# Editing a nanobody against a DUF4177 domain-containing protein

The starting design was a 125-residue nanobody, modelled with its three binding loops across the strands of its target, a DUF4177 domain-containing protein. All structures and binding effects here were computed, and would need testing by experiment.

Target sequence: MENQQWEYCYLDVSCSNDNNWMCKITYFSPTGIILRELPTLKKSRSENTNPYYKIIGILGMHGWEAISINTSSSRNSTASGYFKRLVFQGRKIDDLQVML

Starting nanobody: QVQLVESGGGSVQAGGSLRLSCAASGRSISLYDMAWFRQAPGKERENVAVILTNIGITYYAESVKGRFTISRDNAKNTVYLQMNSLKPEDTAVYYCAALRDLTLTGGETSYNAYWGQGTQVTVSS

Modelled complex:
Amino acid sequence: MENQQWEYCYLDVSCSNDNNWMCKITYFSPTGIILRELPTLKKSRSENTNPYYKIIGILGMHGWEAISINTSSSRNSTASGYFKRLVFQGRKIDDLQVML
Amino acid sequence: QVQLVESGGGSVQAGGSLRLSCAASGRSISLYDMAWFRQAPGKERENVAVILTNIGITYYAESVKGRFTISRDNAKNTVYLQMNSLKPEDTAVYYCAALRDLTLTGGETSYNAYWGQGTQVTVSS
Repeated sequence: MENQQWEYCYLDVSCSNDNNWMCKITYFSPTGIILRELPTLKKSRSENTNPYYKIIGILGMHGWEAISINTSSSRNSTASGYFKRLVFQGRKIDDLQVML
Repeated sequence: QVQLVESGGGSVQAGGSLRLSCAASGRSISLYDMAWFRQAPGKERENVAVILTNIGITYYAESVKGRFTISRDNAKNTVYLQMNSLKPEDTAVYYCAALRDLTLTGGETSYNAYWGQGTQVTVSS
């Protein structure tokens, strides 16, 4: 019986003053940190929707379970959350590759 | 696009202190995890400190822990590096960075960022 080991990340989705969505994931490990900016496509104002729920769905497909989800209308930060998943041997913590 | 301008560099004797500033324009620093890097002559650029924007966690290179402090002031759109107990080994060009990607894990280091022009810090014995 193997011990359960968990890995963690923090999702931050924010919108800049020029209506560009900034999506970042911080992956935590005991030996350091990994930060990744998720690419987003610039869209017209009428099509420029908050990608938060799409990102959560993708995280779920990669095994990430939400620990907490926070939303805010504060300046430049619209959504964030902590996620966890079981460590799987041979899978990189930063295996998420998406275009939003 | 964010633009970063460092200031506060100069010459100081060992044991002294300096405070570097990084003024941002074009975008709010609250959108980015911010960092300081340095590059000594003939060496690769290395991370000195990181501050995560929304959760406030800081990370420091072992060589500067307890001596350097990264902080930010969102109202002034400025990031700081307070450098105390300076050593000749701290001599380098110091760069402010707005991080896009960073890997700092046991033995692996890689990064991608928007950079300032750098400010020279010289520590004499």

Numbering runs sequentially along each chain, without an antibody scheme. In the binder's CDR3, Arg100, Leu102 and Leu104 paired backbone to backbone with target Glu37, Leu35 and Ile33. In CDR2, Ile55 rested on target Tyr10 and Phe28, and Asn54 hydrogen-bonded to target Asp12. In CDR1, Arg27 and Asp33 formed salt bridges with target Asp18 and Lys24. This design served as the first current lead.

## Step 1

Phenylalanine in place of Ile55, glycine in place of Tyr59 and serine in place of Leu104 sharply reduced predicted binding. No reliable pose emerged. The larger ring may have crowded target Tyr10 and Phe28, but no single edit could be blamed, and none was kept.

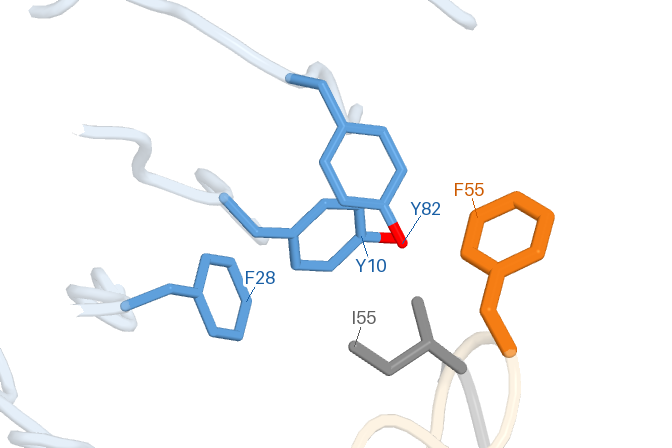
Phenylalanine in place of Ile55 near target Tyr10 and Phe28, with the old side chain gray, the new one orange and target residues blue. These views use one predicted model apiece and draw its polar contacts as dashes; the text follows the consensus of the predictions, so the two can differ.

## Step 2

With histidine in place of Tyr32, tyrosine in place of Asp33 and valine in place of both Leu52 and Ile55, the binder was predicted to outbind the current lead. Tyr33 gave up the salt bridge but packed against target Asp12, Lys24 and Leu35 and hydrogen-bonded to Asp12. That broader coverage may have outweighed the lighter contacts of His32 and Val52. Val55 still lay on target Tyr10 and Phe28, and binder Ile57 now reached the latter. All four edits were carried forward.

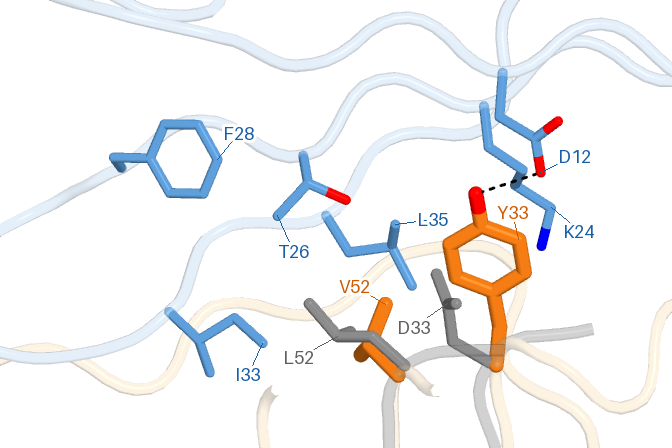
Tyrosine in place of Asp33 and valine in place of Leu52, near target Asp12, Lys24 and Leu35.

## Step 3

The mutant with proline in place of Gly26, isoleucine in place of Arg27 and aspartate in place of Ile29 was expected to bind far less avidly than the current lead. Its placement was uncertain, but losing the salt bridge to target Asp18 while adding negative charge was a plausible cause.

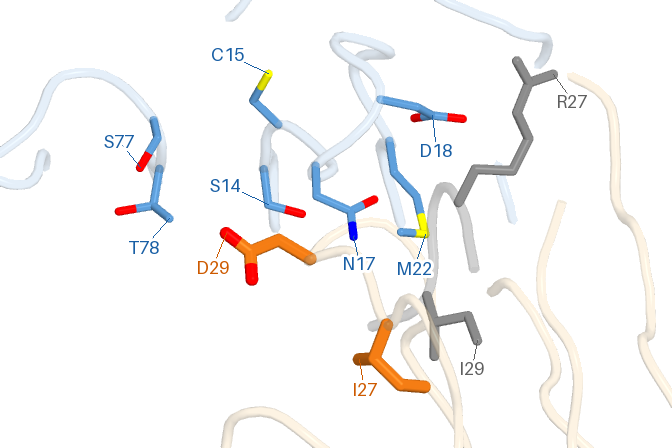
Isoleucine in place of Arg27 and aspartate in place of Ile29, overlaid on the earlier pose near target Asp18 and Met22.

## Step 4

Tyrosine in place of Asp101, arginine in place of Thr103, serine in place of Thr105 and leucine in place of Gly106 greatly lowered predicted affinity. No convincing complex resulted. Asp101 and Thr103 had both contacted target Arg36, so removing an acid and adding a base there may have caused repulsion.

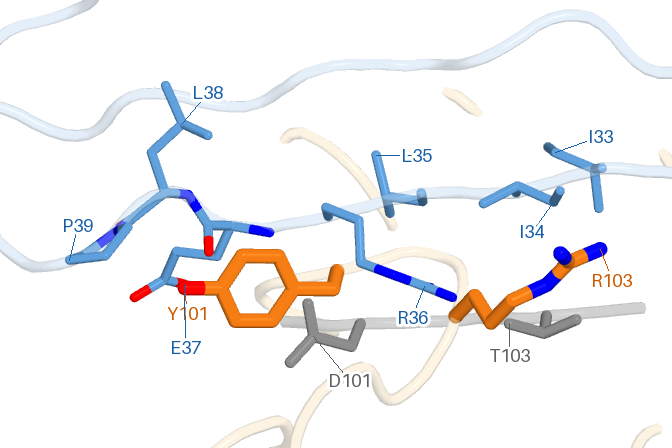
Tyrosine in place of Asp101 and arginine in place of Thr103, overlaid on the earlier pose near target Arg36 and Glu37.

## Step 5

With threonine in place of Gly26, valine in place of both Ser28 and Leu102, and serine in place of Thr105, the complex was predicted to form much less readily. Val102 preserved the backbone bonds. Ser105 traded packing on target Ile34 for hydrogen bonds to target Ser29 and Thr31, and binder Tyr33 lost hold of target Asp12. These shifts did not clearly explain so large a drop.

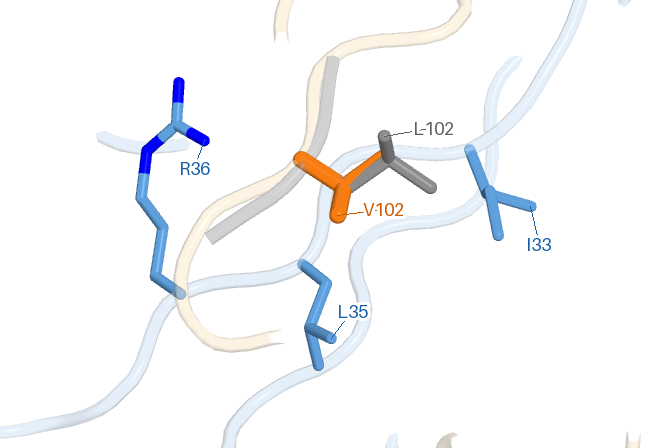
Valine in place of Leu102, near target Ile33, Leu35 and Arg36.

## Step 6

Histidine in place of Ser28, valine in place of Leu104 and leucine in place of Gly106 left predicted binding comparable to the current lead's. His28 gained packing on target Asn20 and Met22, Val104 kept the backbone bond to target Ile33, and Leu106 leaned on target Thr31 instead of hydrogen-bonding to it. Gains and losses apparently cancelled, and the edits were dropped.

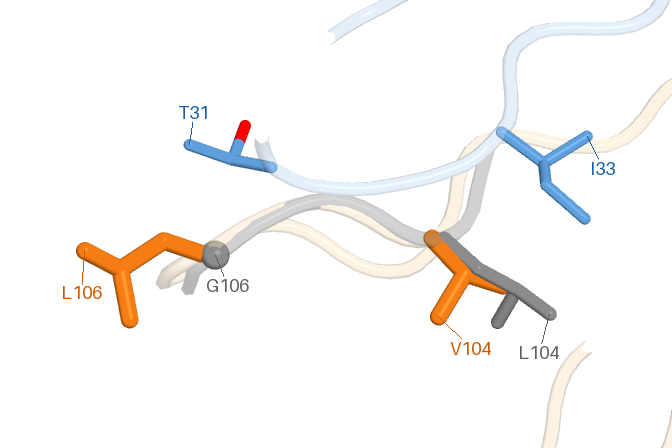
Valine in place of Leu104 and leucine in place of Gly106, near target Thr31 and Ile33.

## Step 7

With methionine in place of Gly26, alanine in place of Leu99 and histidine in place of Leu102, the binder was predicted to fall far short of the current lead. It could not be placed reliably. Alanine probably sacrificed packing on target Leu35, while polar histidine may have suited that hydrophobic stretch poorly.

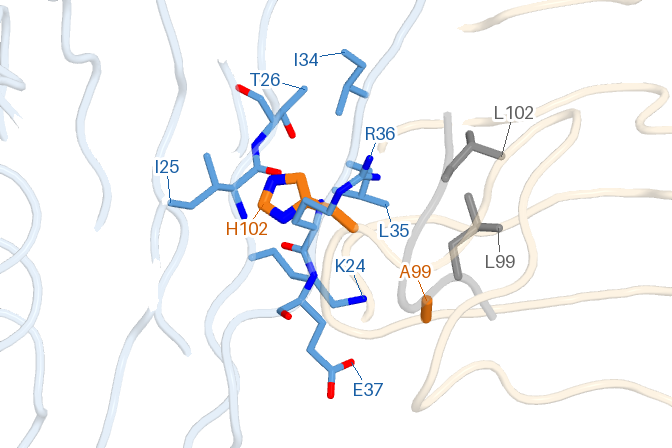
Histidine in place of Leu102 and alanine in place of Leu99, overlaid on the earlier pose near target Lys24 and Leu35.

## Step 8

The mutant with leucine in place of Ile29, aspartate in place of Tyr33 and threonine in place of Asp101 was expected to bind less avidly. Asp33 restored the salt bridge to target Lys24 but lost contact with target Asp12. Thr101 stayed against target Arg36 but lacked the hydrogen bond to target Glu37's backbone. The recovered bridge apparently did not repay these losses.

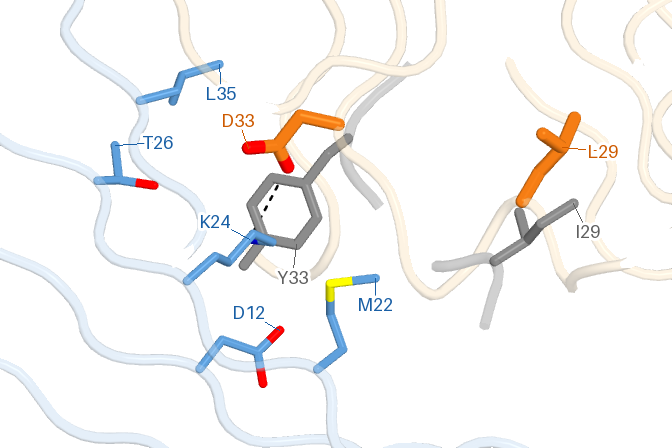
Aspartate in place of Tyr33 and leucine in place of Ile29, near target Asp12, Met22 and Lys24.

## Step 9

Serine in place of Ile57, asparagine in place of Asp101 and alanine in place of Thr103 cut computed affinity steeply. Without a trustworthy pose, the likely costs were Ile57's packing on target Phe28, and the negative charge and hydroxyl that had faced target Arg36.

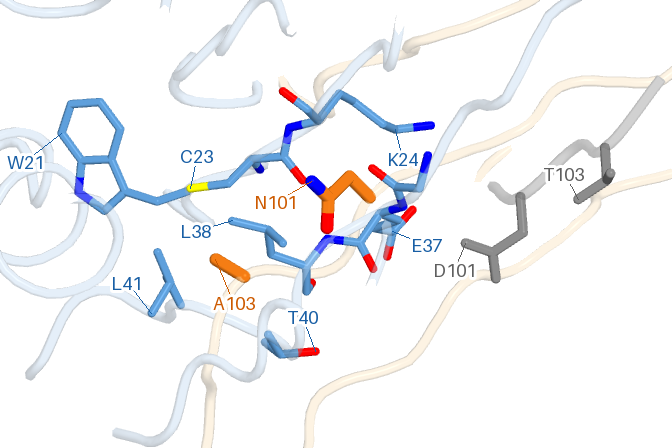
Asparagine in place of Asp101 and alanine in place of Thr103, overlaid on the earlier pose near target Arg36 and Glu37.

## Step 10

With aspartate in place of Arg27, glutamate in place of Arg100 and isoleucine in place of both Leu102 and Leu104, the complex was predicted to form far less readily. Its geometry was unresolved. The arginines had paired with target Asp18 and Glu37, so reversing their charges probably turned attraction into repulsion.

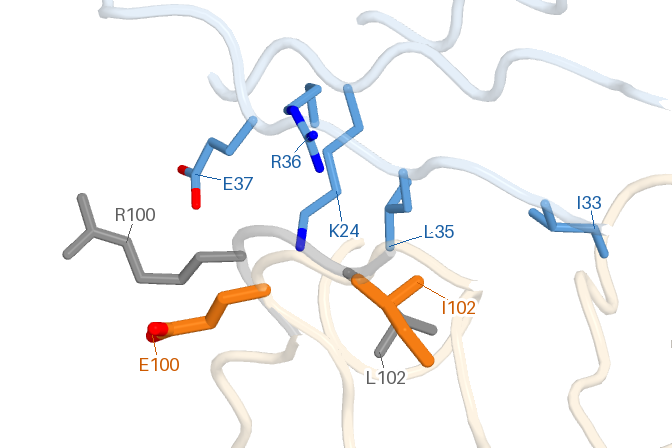
Isoleucine in place of Leu102 and glutamate in place of Arg100, near target Leu35 and Glu37.

## Step 11

Aspartate in place of Tyr33, phenylalanine in place of Leu102 and tyrosine in place of Leu104 greatly weakened predicted engagement, leaving no dependable pose. The drop exceeded that of step 8, which also carried Asp33, suggesting that aromatic rings fitted badly along target Ile33 to Leu35.

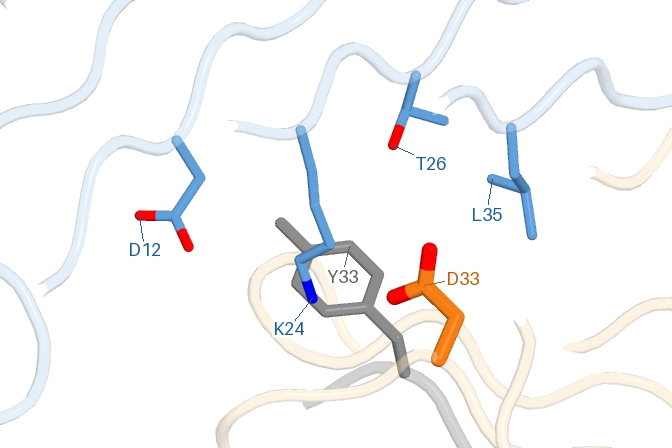
Aspartate in place of Tyr33, near target Asp12, Lys24 and Leu35.

## Step 12

With aspartate in place of Tyr33, leucine in place of Val52, threonine in place of Asp101 and phenylalanine in place of Leu102, the binder was predicted to trail the current lead badly. No clear binding mode emerged. Asp33, Leu52 and Thr101 had each appeared in well-defined complexes, so suspicion fell on Phe102, though it was not tested alone.

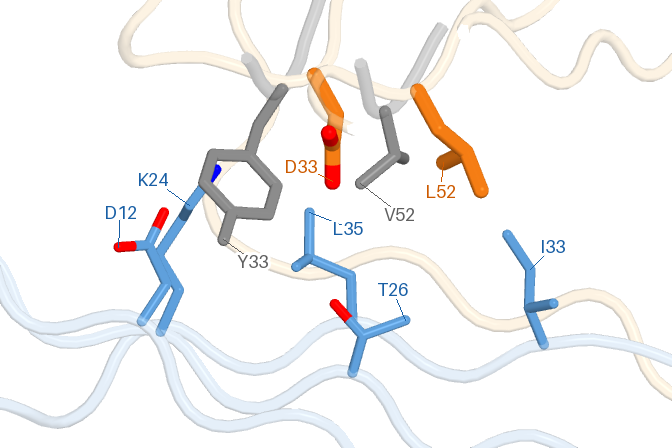
Aspartate in place of Tyr33 and leucine in place of Val52, near target Lys24, Ile33 and Leu35.

## Step 13

The mutant with serine in place of Tyr33, glycine in place of Asn54, tyrosine in place of Leu102 and methionine in place of Leu104 was expected to bind much more weakly. Its position was unsettled. Both side chains that had hydrogen-bonded to target Asp12 were gone, and CDR3's backbone pairing may also have suffered.

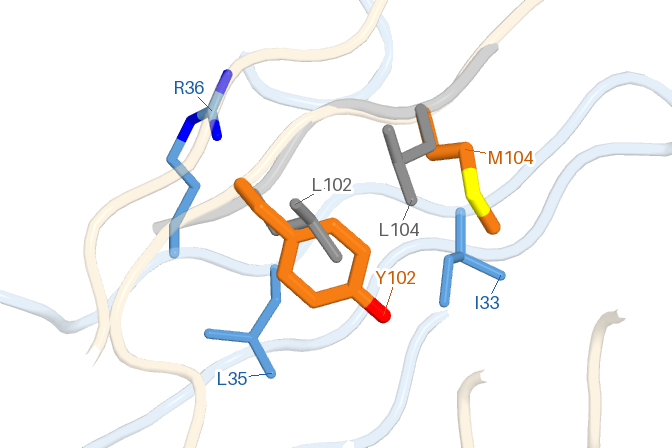
Tyrosine in place of Leu102 and methionine in place of Leu104, near target Ile33 and Leu35.

## Step 14

Arginine in place of Ile29, leucine in place of Val55, glutamate in place of Asp101 and alanine in place of Gly106 lowered predicted affinity. Arg29 reached target Cys15, Ser16 and Met22, and Leu55 added target Thr26 and Tyr82 to its contacts. However, Glu101 and Ala106 lost hydrogen bonds to the target backbone at Glu37 and Thr31, which may have mattered more.

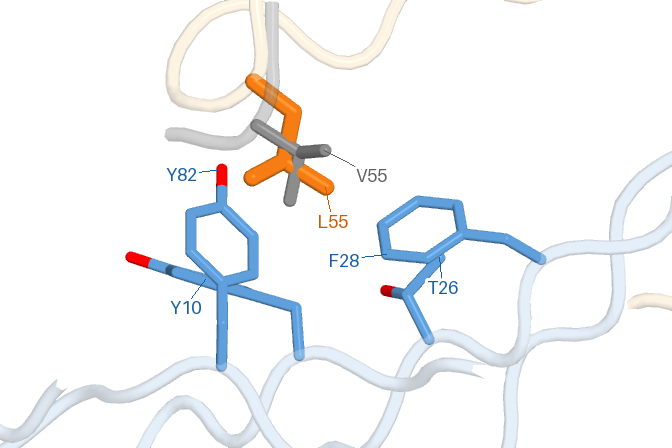
Leucine in place of Val55, near target Tyr10, Thr26, Phe28 and Tyr82.

## Step 15

With leucine in place of both Tyr33 and Thr105 and glutamine in place of Leu102, the complex was expected to form far less readily. No firm pose was found. Leu33 lacked the hydroxyl for bonding to target Asp12, and Gln102 presumably brought a polar group to a hydrophobic surface.

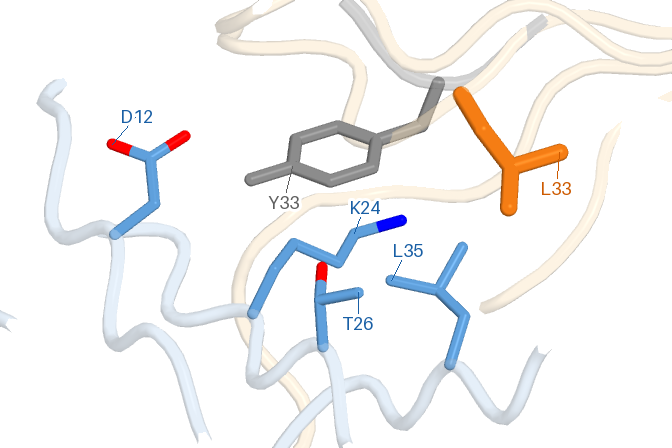
Leucine in place of Tyr33, overlaid on the earlier pose near target Asp12 and Lys24.

## Step 16

Lysine in place of Asn54, valine in place of Tyr59 and glutamate in place of Gly106 improved predicted binding over the current lead. Lys54 turned a hydrogen bond with target Asp12 into a salt bridge with added packing. Glu106 packed on target Thr31 while retaining a hydrogen bond to it, and Val59 only grazed target Ile33. The charge pair was a plausible contributor, though not isolated. All three edits were carried forward.

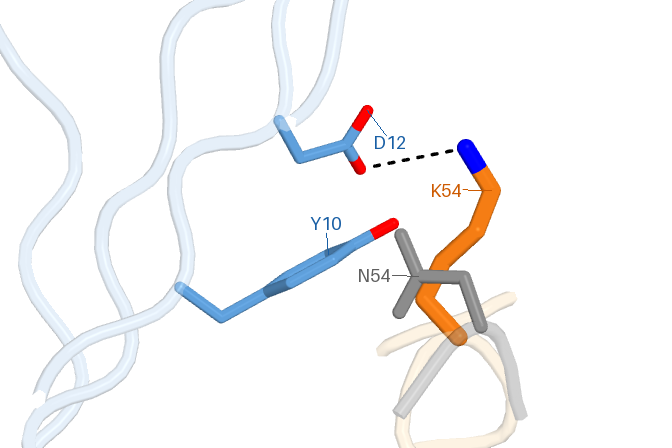
Lysine in place of Asn54, near target Tyr10 and Asp12.

## Step 17

With leucine in place of Ile29, tryptophan in place of Tyr33, proline in place of Leu102 and arginine in place of Glu106, the binder was predicted to fall far behind the current lead. It adopted a different pose, with Trp33 on target Phe28 and Ile33, Pro102 on target Tyr10, and Arg106 paired with target Asp12. Proline lacks a backbone amide hydrogen, which may have undone the pairing with target Leu35.

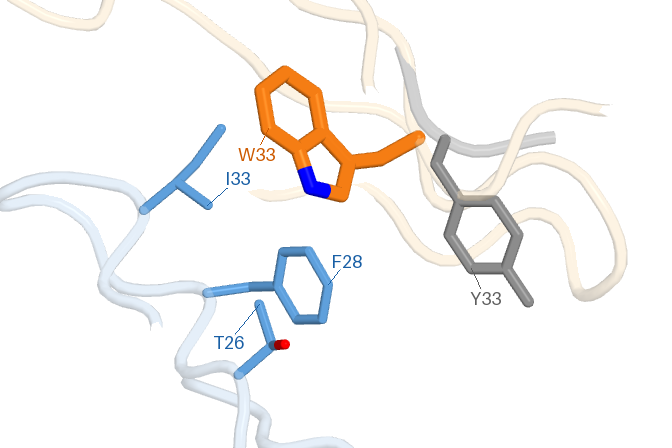
Tryptophan in place of Tyr33 near target Phe28 and Ile33, with the old binder overlaid on the new pose.

## Step 18

The mutant with tyrosine in place of His32, arginine in place of both Val55 and Glu106, and isoleucine in place of Thr103 was expected to bind far less avidly. It had no credible pose. Ile103 could not supply threonine's hydrogen bond to target Arg36, and Arg55 may have been too long for the patch at target Tyr10 and Phe28.

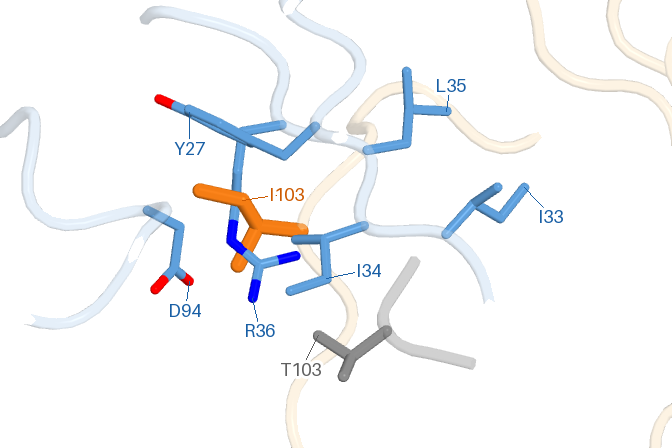
Isoleucine in place of Thr103, overlaid on the earlier pose near target Ile34 and Arg36.

## What the target wanted

The best design combined the edits of steps 2 and 16. It had a confidently modelled interface and was predicted to bind far better than the start.

Final nanobody: QVQLVESGGGSVQAGGSLRLSCAASGRSISLHYMAWFRQAPGKERENVAVIVTKVGITVYAESVKGRFTISRDNAKNTVYLQMNSLKPEDTAVYYCAALRDLTLTEGETSYNAYWGQGTQVTVSS

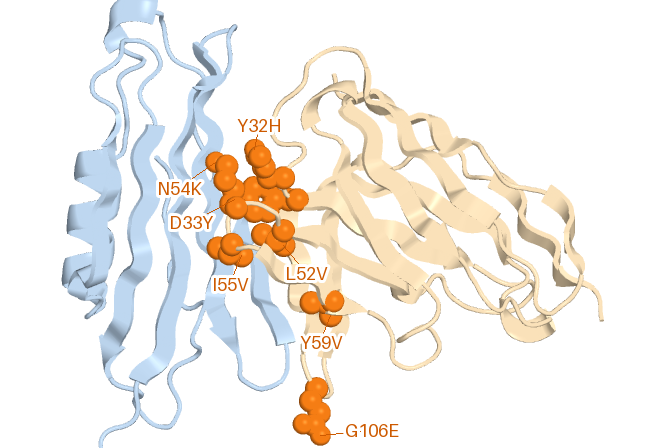
The final complex, with the target pale blue, the binder pale orange and side chains differing from the start as orange spheres.

The predictions favored a CDR3 paired along target Ile33 to Glu37, with binder Asp101 and Thr103 engaging target Arg36 and Leu102 between them. Every variant altering those three fared worse, although always alongside other edits. Binder positions 104 and 106 were more tolerant, accepting valine at the first and leucine or glutamate at the second.

Elsewhere on the binder, they favored tyrosine at 33 spanning target Asp12, Lys24 and Leu35, positive side chains at 27 and 54 facing target Asp18 and Asp12, and compact aliphatic ones at 55 and 57 against the target's aromatic patch. They argued against reversing charges opposite the target's acids, putting rings or polar groups at 102, and trading hydrogen bonds to the target's backbone for extra packing.